Design review: a nanobody against a KOW domain

The residue to notice first on this target is a phenylalanine in a loop, directly after a glycine and a proline. It offers a binder a broad, greasy, aromatic surface, while basic side chains wait on a neighboring strand. The target is a KOW domain-containing protein from an Acidobacteriota bacterium, and the binder is a nanobody, a single antibody domain that makes contact mainly through three loops, CDR1 to CDR3.

Target sequence: MDDELQEKQQRRKPQVFRLGDTVRVLYGPFGSFTGKIEGINQAKSLVKVKVAIFGRDKPLKLNFRAVEKVSDP
Starting binder: QVQLQESGGGLVQPGGSLRLSCAASGSSISDLVVGWYRQDPGKGRELVALILTDGDTFYAGSVKGRFTISRDNAKNTVYLEMSSLKPEDTAVYYCNAGLITSSQLIESFWGQGTQVTVSS

Predicted structure:
């Protein structure tokens, strides 16, 4: 059933993002880091996320497709 | 498409220094977030240093104060300068780069790895 994995990056479920939601970064050197949404730009499909990296917070602007909402802790 | 080539590994004595290079092609290094990872045999890869597109840097606690990540845009290369090396730093070191231009971080690229051995 590898077809599901192949399509994962090309087609994603719609997500509704709200301020304060926790998201995980899906790709790149940030993989596995999480952060809280501090801003949302629906027109550009961007979220501003405060990501904790080795104990330091860093605000990053990420496309909706580069993040995934996580369950409330 | 971005390609990464690591170099600079080798055998050094404890307390020694090495400089690893991660040369990029296919994109400007200024558009990439770059991390150095290392991997012991039989284990997963561990992020040790990270440099963001704005130049900010982050280090794992086990290497902070001994390793320095930097970027030279003119040479399209990211470096990992390692000092005060310990036998525990022995690993294959990989660079990983994420392209985040156009508000999409949907690609990452790995280099081939370079061996660092810290031994008597």
């Amino acid at each position: 059933m590898d077809d599901e994995l192949q399509e994962k990056q090309q087609r994603r479920k719609p997500q509704v993002f709200r301020l304060g939601d926790t998201v995980r970064v899906l790709y790149g050197p940030f993989g596995s880091f999480t952060g809280k949404i501090e801003g949302i730009n629906q027109a550009k499909s961007l979220v501003k996320v405060k990501v904790a990296i080795f104990g330091r917070d860093k605000p990053l602007k990420l496309n909706f497709r580069a993040v995934e909402k996580v369950s409330d802790p | 498409q971005v390609q990464l080539q690591e170099s600079g590994g080798g055998l050094v004595q404890p307390g020694g220094s090495l400089r690893l290079s991660c040369a990029a092609s296919g994109s400007s290094i200024s558009d990439l977030v770059v991390g150095w990872y290392r991997q012991d045999p039989g284990k997963g890869r561990e992020l040790v240093a990270l440099i963001l597109t704005d130049g900010d840097t982050f280090y794992a606690g086990s290497v902070k104060g001994r390793f320095t990540i930097s970027r030279d845009n003119a040479k399209n290369t990211v470096y990992l300068e390692m000092s005060s090396l310990k036998p525990e730093d022995t690993a294959v070191y990989y660079c990983n780069a994420g392209l985040i231009t156009s508000s999409q971080l949907i690609e990452s690229f790995w280099g081939q790895g370079t061996q660092v051995t810290v031994s008597s």

Residues are numbered sequentially along each chain. The structures and the binding effects are all computed; they are plausible, but nothing here has been measured.

That phenylalanine is the target's Phe30, flanked by Tyr27, Gly28 and Pro29. In the starting design, binder residues Val33 (CDR1), Leu50 and Leu52 (both CDR2) pack against Phe30, and Leu105 and Ile106 (CDR3) cover the target's Tyr27. Binder Asp54 and Asp56 form salt bridges with the target's Lys58, and Asp56 also reaches its Arg56. Binder Phe58 lies across the target's Ile53, Phe54, Arg56 and Lys58. The starting design is the first baseline, and a variant takes over that role only when it is predicted to bind better.

Let's talk about Leu50Tyr, in CDR2. It is predicted to hurt binding badly, and the baseline stays. Leu50 packs on the target's Pro29, Phe30 and Ile53. With tyrosine there, the model finds no bound arrangement it can trust, so the new contacts can't be read. A likely reason is that the larger, partly polar ring fits poorly where a compact greasy side chain sat.

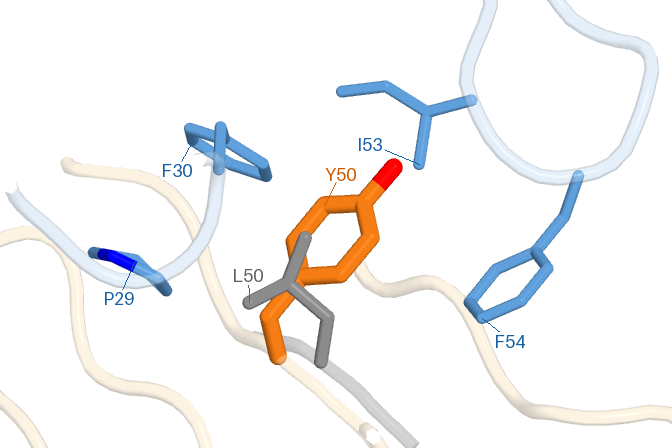
Leu50Tyr, old side chain gray and new one orange, with target residues Pro29, Phe30, Ile53 and Phe54 in blue. These views use one predicted model apiece and draw its polar contacts as dashes; the text goes by what most predictions agree on, which may be fewer bonds.

For the binder in complex with the target, the Tyr59Ser variant is predicted to be an affinity-neutral change, so the baseline is kept. Tyr59 sits late in CDR2 and only grazes the target's Phe54; the serine does the same. With so little contact at stake, losing an aromatic ring probably costs little.

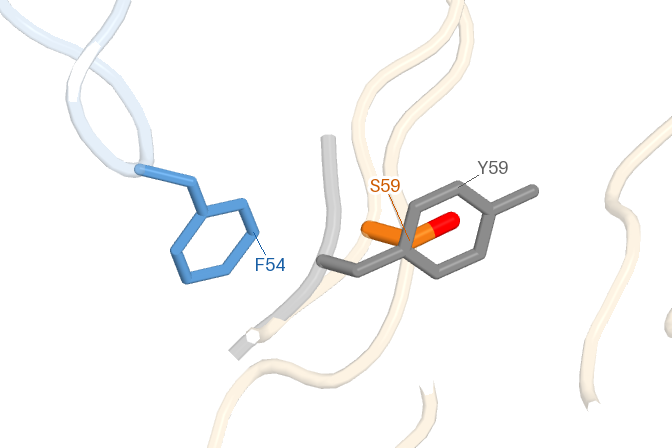
Tyr59Ser beside the target's Phe54.

The binder with Phe58Tyr, Gly98Thr and Ile106Val should bind the target about as avidly as the baseline, which remains in place. Tyr58 keeps its packing on the target's Ile53 and Arg56 but gives up Phe54 and Lys58. In CDR3, Thr98 now packs on Gly28 and Pro29, and Val106 holds Tyr27 and adds Ala66. The binder also shifts, losing the hydrogen bond from Tyr37 to the backbone of Pro29. Gains and losses may roughly cancel, but the three replacements can't be separated.

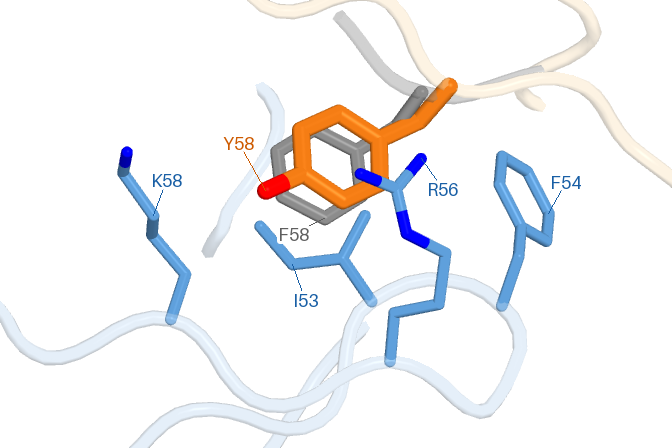
Phe58Tyr with target residues Ile53, Phe54, Arg56 and Lys58.

Leu52Gly with Ser108Asp: binding is predicted to deteriorate versus the baseline, which is retained. Leu52, in CDR2, packs on the target's Phe30 and Lys58, while Ser108, in CDR3, lightly meets Gly28. The variant has no reliable modelled pose. Glycine has no side chain to replace leucine's greasy contact, which may explain part of the loss, though the aspartate could share the blame.

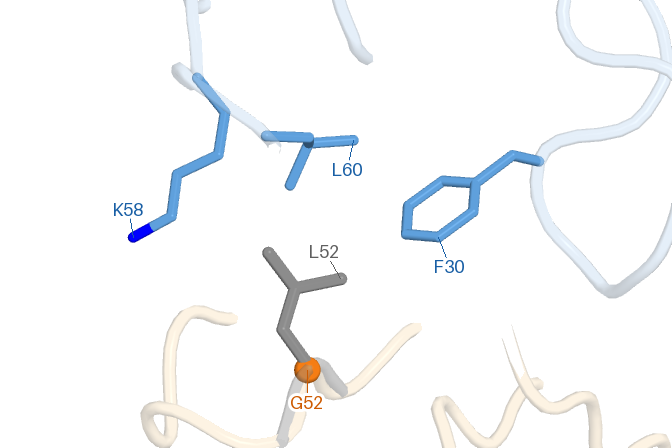
Leu52Gly, laid onto the earlier design's pose, with target residues Phe30, Lys58 and Leu60.

The Ala97Trp variant is predicted to engage the target as strongly as the baseline does, and the baseline stands. Position 97 is in CDR3, at the margin of the target's Pro29. Alanine makes only slight contact there, and so does tryptophan. A large aromatic side chain probably adds little when it finds no more surface to cover.

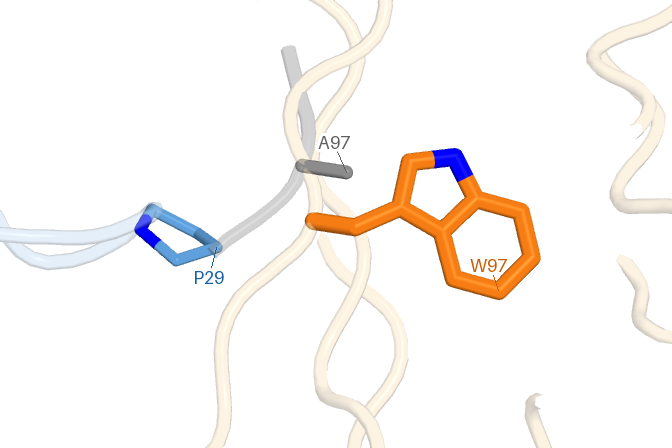
Ala97Trp near the target's Pro29.

Next come Asp54Pro, Asn96Ala and Ser108Trp together. The combination is predicted to hurt binding, and the baseline is unchanged. Asp54 supplies a salt bridge to the target's Lys58, which proline can't make; Asn96 and Ser108 are CDR3 residues with light contacts around Gly28 and Pro29. The pose is too uncertain to show what replaces them. The missing charge is one possible cause, but nothing here isolates it.

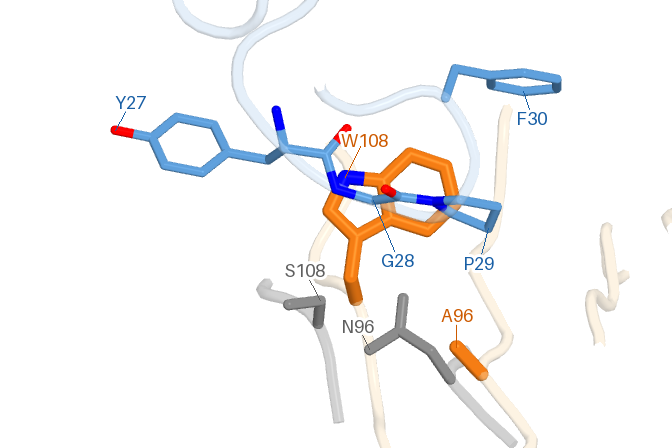
Ser108Trp and Asn96Ala with target residues Tyr27, Gly28, Pro29 and Phe30.

The Val34Ala variant, a trim in CDR1, is expected to be affinity-neutral for the complex, leaving the baseline as it is. Valine only brushes the target's Pro29, and alanine does likewise. Both are small and nonpolar, so the similar result is unsurprising.

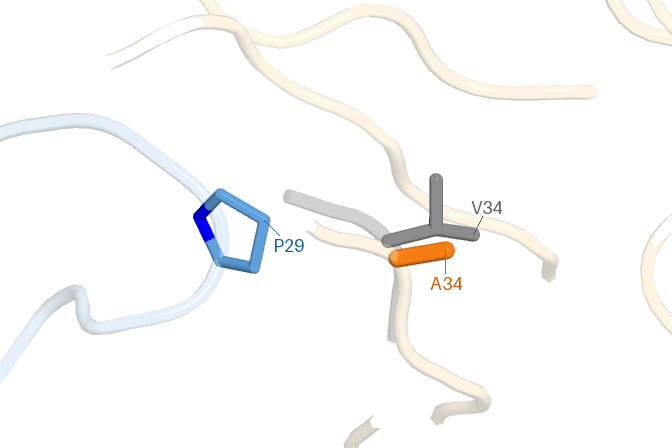
Val34Ala beside the target's Pro29.

The binder with Asp56Glu should bind the target as avidly as the baseline, by prediction, and the baseline carries on. This CDR2 residue forms salt bridges with the target's Arg56 and Lys58. Glutamate keeps both, though it no longer packs along Lys58. Keeping the negative charge probably matters more here than the exact length of the side chain.

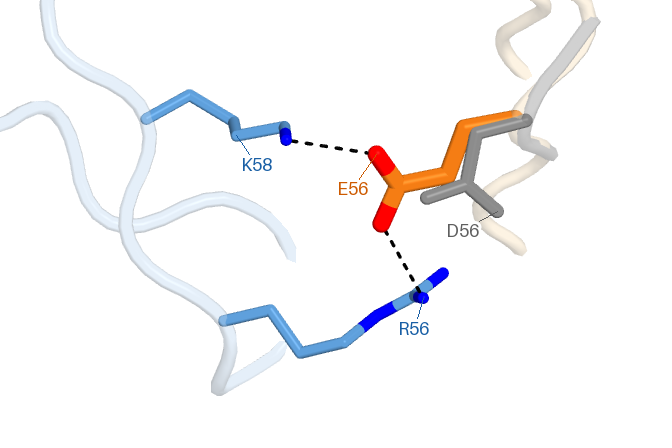
Asp56Glu with target residues Arg56 and Lys58, the old binder laid onto the new pose.

Asp54Ser: predicted binding holds steady versus the baseline, which is kept. The serine has no lasting contact with the target, so the salt bridge to Lys58 is gone, and the shifted pose also loses the one between binder Asp56 and target Arg56. In CDR3, however, Asn96 now packs on Gly28, and Ser102 and Ser103 hydrogen-bond to Lys61 through their backbones. These new contacts may offset the lost charge pairs.

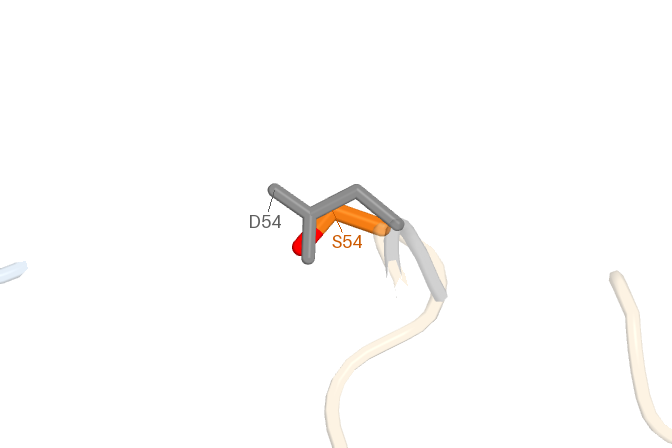
Asp54Ser, old and new side chains, with the old binder laid onto the new pose.

The variant with Leu50Thr, Asp54Asn and Ser103Ile is predicted to engage the target far less strongly than the baseline, which stays. Leu50 packs on Pro29, Phe30 and Ile53, Asp54 pairs with Lys58, and Ser103 in CDR3 skims Asn63. No dependable pose emerges. The variant gives up both greasy surface and a negative charge, a plausible joint cause, but the share of each replacement is unknown.

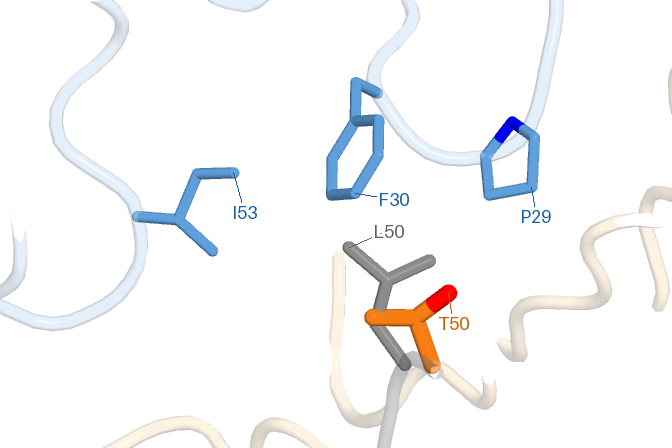
Leu50Thr with target residues Pro29, Phe30 and Ile53.

Let's turn to Leu50Phe, Tyr59Lys and Ile106Asp. As a set they are predicted to hurt binding, and the baseline doesn't move. Leu50 and Ile106 both make greasy contacts, the latter with the target's Tyr27, while Tyr59 has little to lose. Again the modelled pose is unreliable. Putting a charge in place of Ile106 is one likely problem and the bulk of Phe50 another; the set doesn't tell them apart.

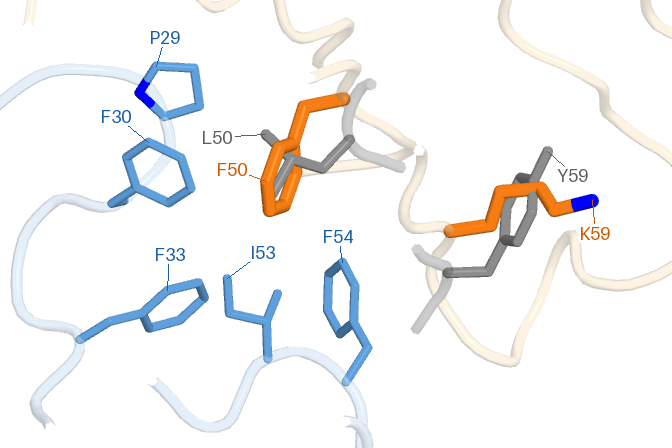
Leu50Phe and Tyr59Lys with target residues Pro29, Phe30, Phe33, Ile53 and Phe54.

For the binder in complex with the target, the variant with Ser103Asp, Gln104Val and Glu107Asp is predicted to be an affinity-enhancing change, and it becomes the new baseline. All three sit in CDR3. Gln104 only skims the target's Arg65, whereas Val104 packs on Leu46 and Lys61. Asp103 lies near Lys61, and position 107 has no steady contact before or after. The pose shifts, and Leu105 gains packing on Leu62 and a backbone hydrogen bond with Lys61. The nonpolar valine probably suits this patch better than glutamine, though the three replacements arrive together.

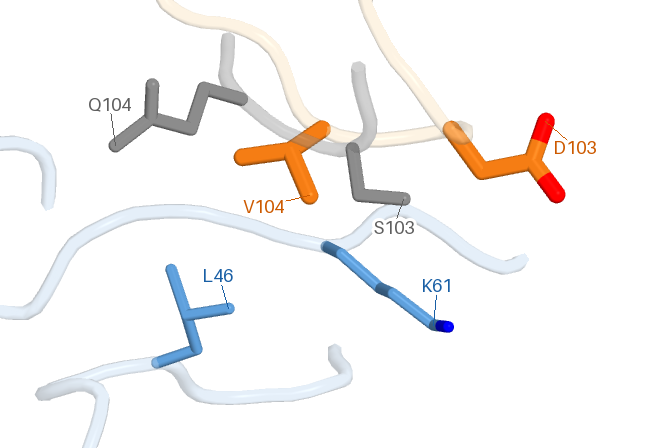
Gln104Val and Ser103Asp with target residues Leu46 and Lys61, the old binder laid onto the new pose.

On this new baseline, the binder with Leu50Thr and Asn96Ser should bind the target about as avidly as before, so the baseline is retained. Thr50 only grazes Pro29, Phe30 and Ile53, and Ser96 keeps Pro29 but drops Gly28. Elsewhere, Asp103 forms a salt bridge with Lys61, Val104 reaches Leu62 and Leu105 packs on Tyr27. Those CDR3 gains may make up for the weaker contact at position 50.

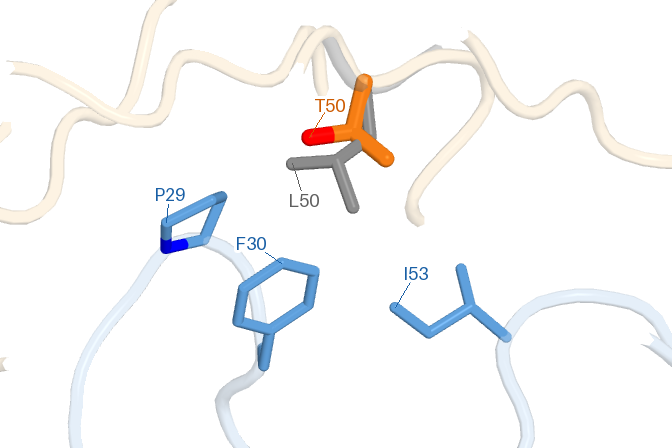
Leu50Thr with target residues Pro29, Phe30 and Ile53.

Val33Phe with Ile100Val: binding is predicted to improve over the baseline, and the pair is carried forward. Val33, in CDR1, packs on Pro29 and Phe30; Phe33 keeps both and adds Leu60. Position 100, in CDR3, has no steady contact either way, and Ser108 gains packing on Tyr27. The larger aromatic side chain likely covers more of the greasy surface, although the pair was not split.

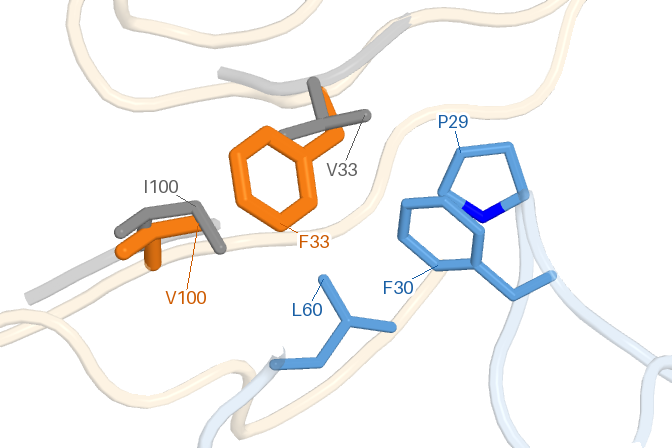
Val33Phe and Ile100Val with target residues Pro29, Phe30 and Leu60.

The Asn96Ala variant is predicted to engage the target more strongly than the baseline does, and it takes over as the baseline. Asn96 packs on Gly28 and Pro29; Ala96 keeps only Pro29. Around it, Leu50 trades Pro29 and Phe30 for Phe33, Leu105 adds Leu60, and the backbone of Ile106 hydrogen-bonds to Tyr27. A small nonpolar side chain may simply sit more comfortably against proline than a polar amide, and this replacement is tested alone.

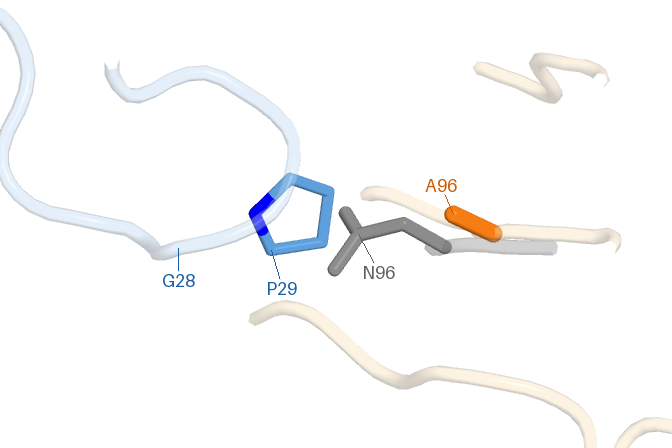
Asn96Ala with target residues Gly28 and Pro29.

Let's consider Leu52Phe, Ile106Ser and Ser108Tyr. Together they are predicted to hurt binding badly, and the baseline stays. Phe52 actually gains contacts, packing on Ile53, Lys58 and Leu60, and Ser106 keeps its backbone hydrogen bond to Tyr27. Tyr108 swaps Phe30 for Gly28. Meanwhile Phe33 and Leu105 lose Leu60, and Val104 loses Leu62. The bulkier side chains may disturb that neighboring packing, but the contacts alone don't explain so large a drop.

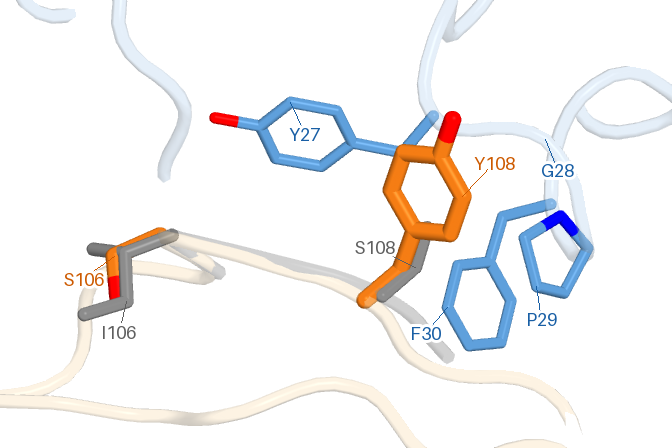
Ser108Tyr and Ile106Ser with target residues Tyr27, Gly28, Pro29 and Phe30.

The best design therefore carries Val33Phe, Asn96Ala, Ile100Val, Ser103Asp, Gln104Val and Glu107Asp, and is predicted to bind far better than the starting binder, with a confidently modelled interface.

Best binder: QVQLQESGGGLVQPGGSLRLSCAASGSSISDLFVGWYRQDPGKGRELVALILTDGDTFYAGSVKGRFTISRDNAKNTVYLEMSSLKPEDTAVYYCAAGLVTSDVLIDSFWGQGTQVTVSS

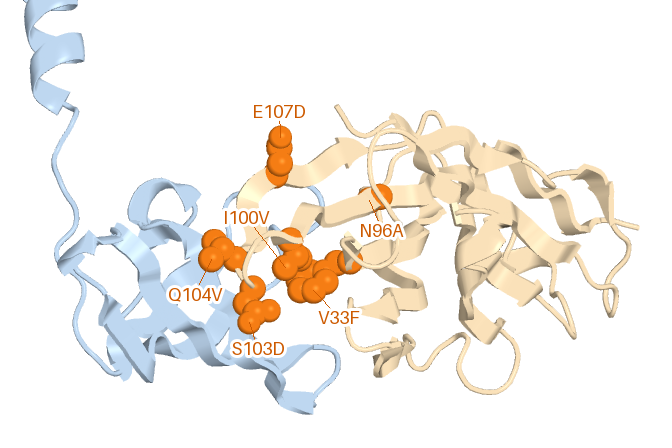
The whole complex, target pale blue and binder pale orange, with the side chains that differ from the starting binder as orange spheres.

What this target wants, as far as the predictions favor anything, is a greasy center with negative charge at one side. At the center, Phe33 and Leu105 pack on the target's Phe30 and Leu60, and Val104 packs on Leu46, Lys61 and Leu62. Nonpolar side chains suit these positions, with an aromatic one favored at 33. Position 96 favors something small and nonpolar against Pro29. Position 50 favors leucine: tyrosine alone is costly, phenylalanine fares poorly in company, and threonine is neutral in one combination but part of a large loss in another.

On the charged side, keep an acid at position 56 for the target's Arg56 and Lys58; aspartate and glutamate look equivalent. Asp54 also pairs with Lys58, but serine alone is tolerated there, so that salt bridge seems helpful rather than essential. Phe58 covers the strand beside them, and tyrosine appears tolerable.

Be wary of replacing Leu52 with either glycine or phenylalanine, of polar or charged side chains at 106, and of aspartate or large aromatics at 108. Each appears only in losing combinations, so these are cautions, not rules. Positions 34, 59 and 97 touch the target so lightly that changes there promise little.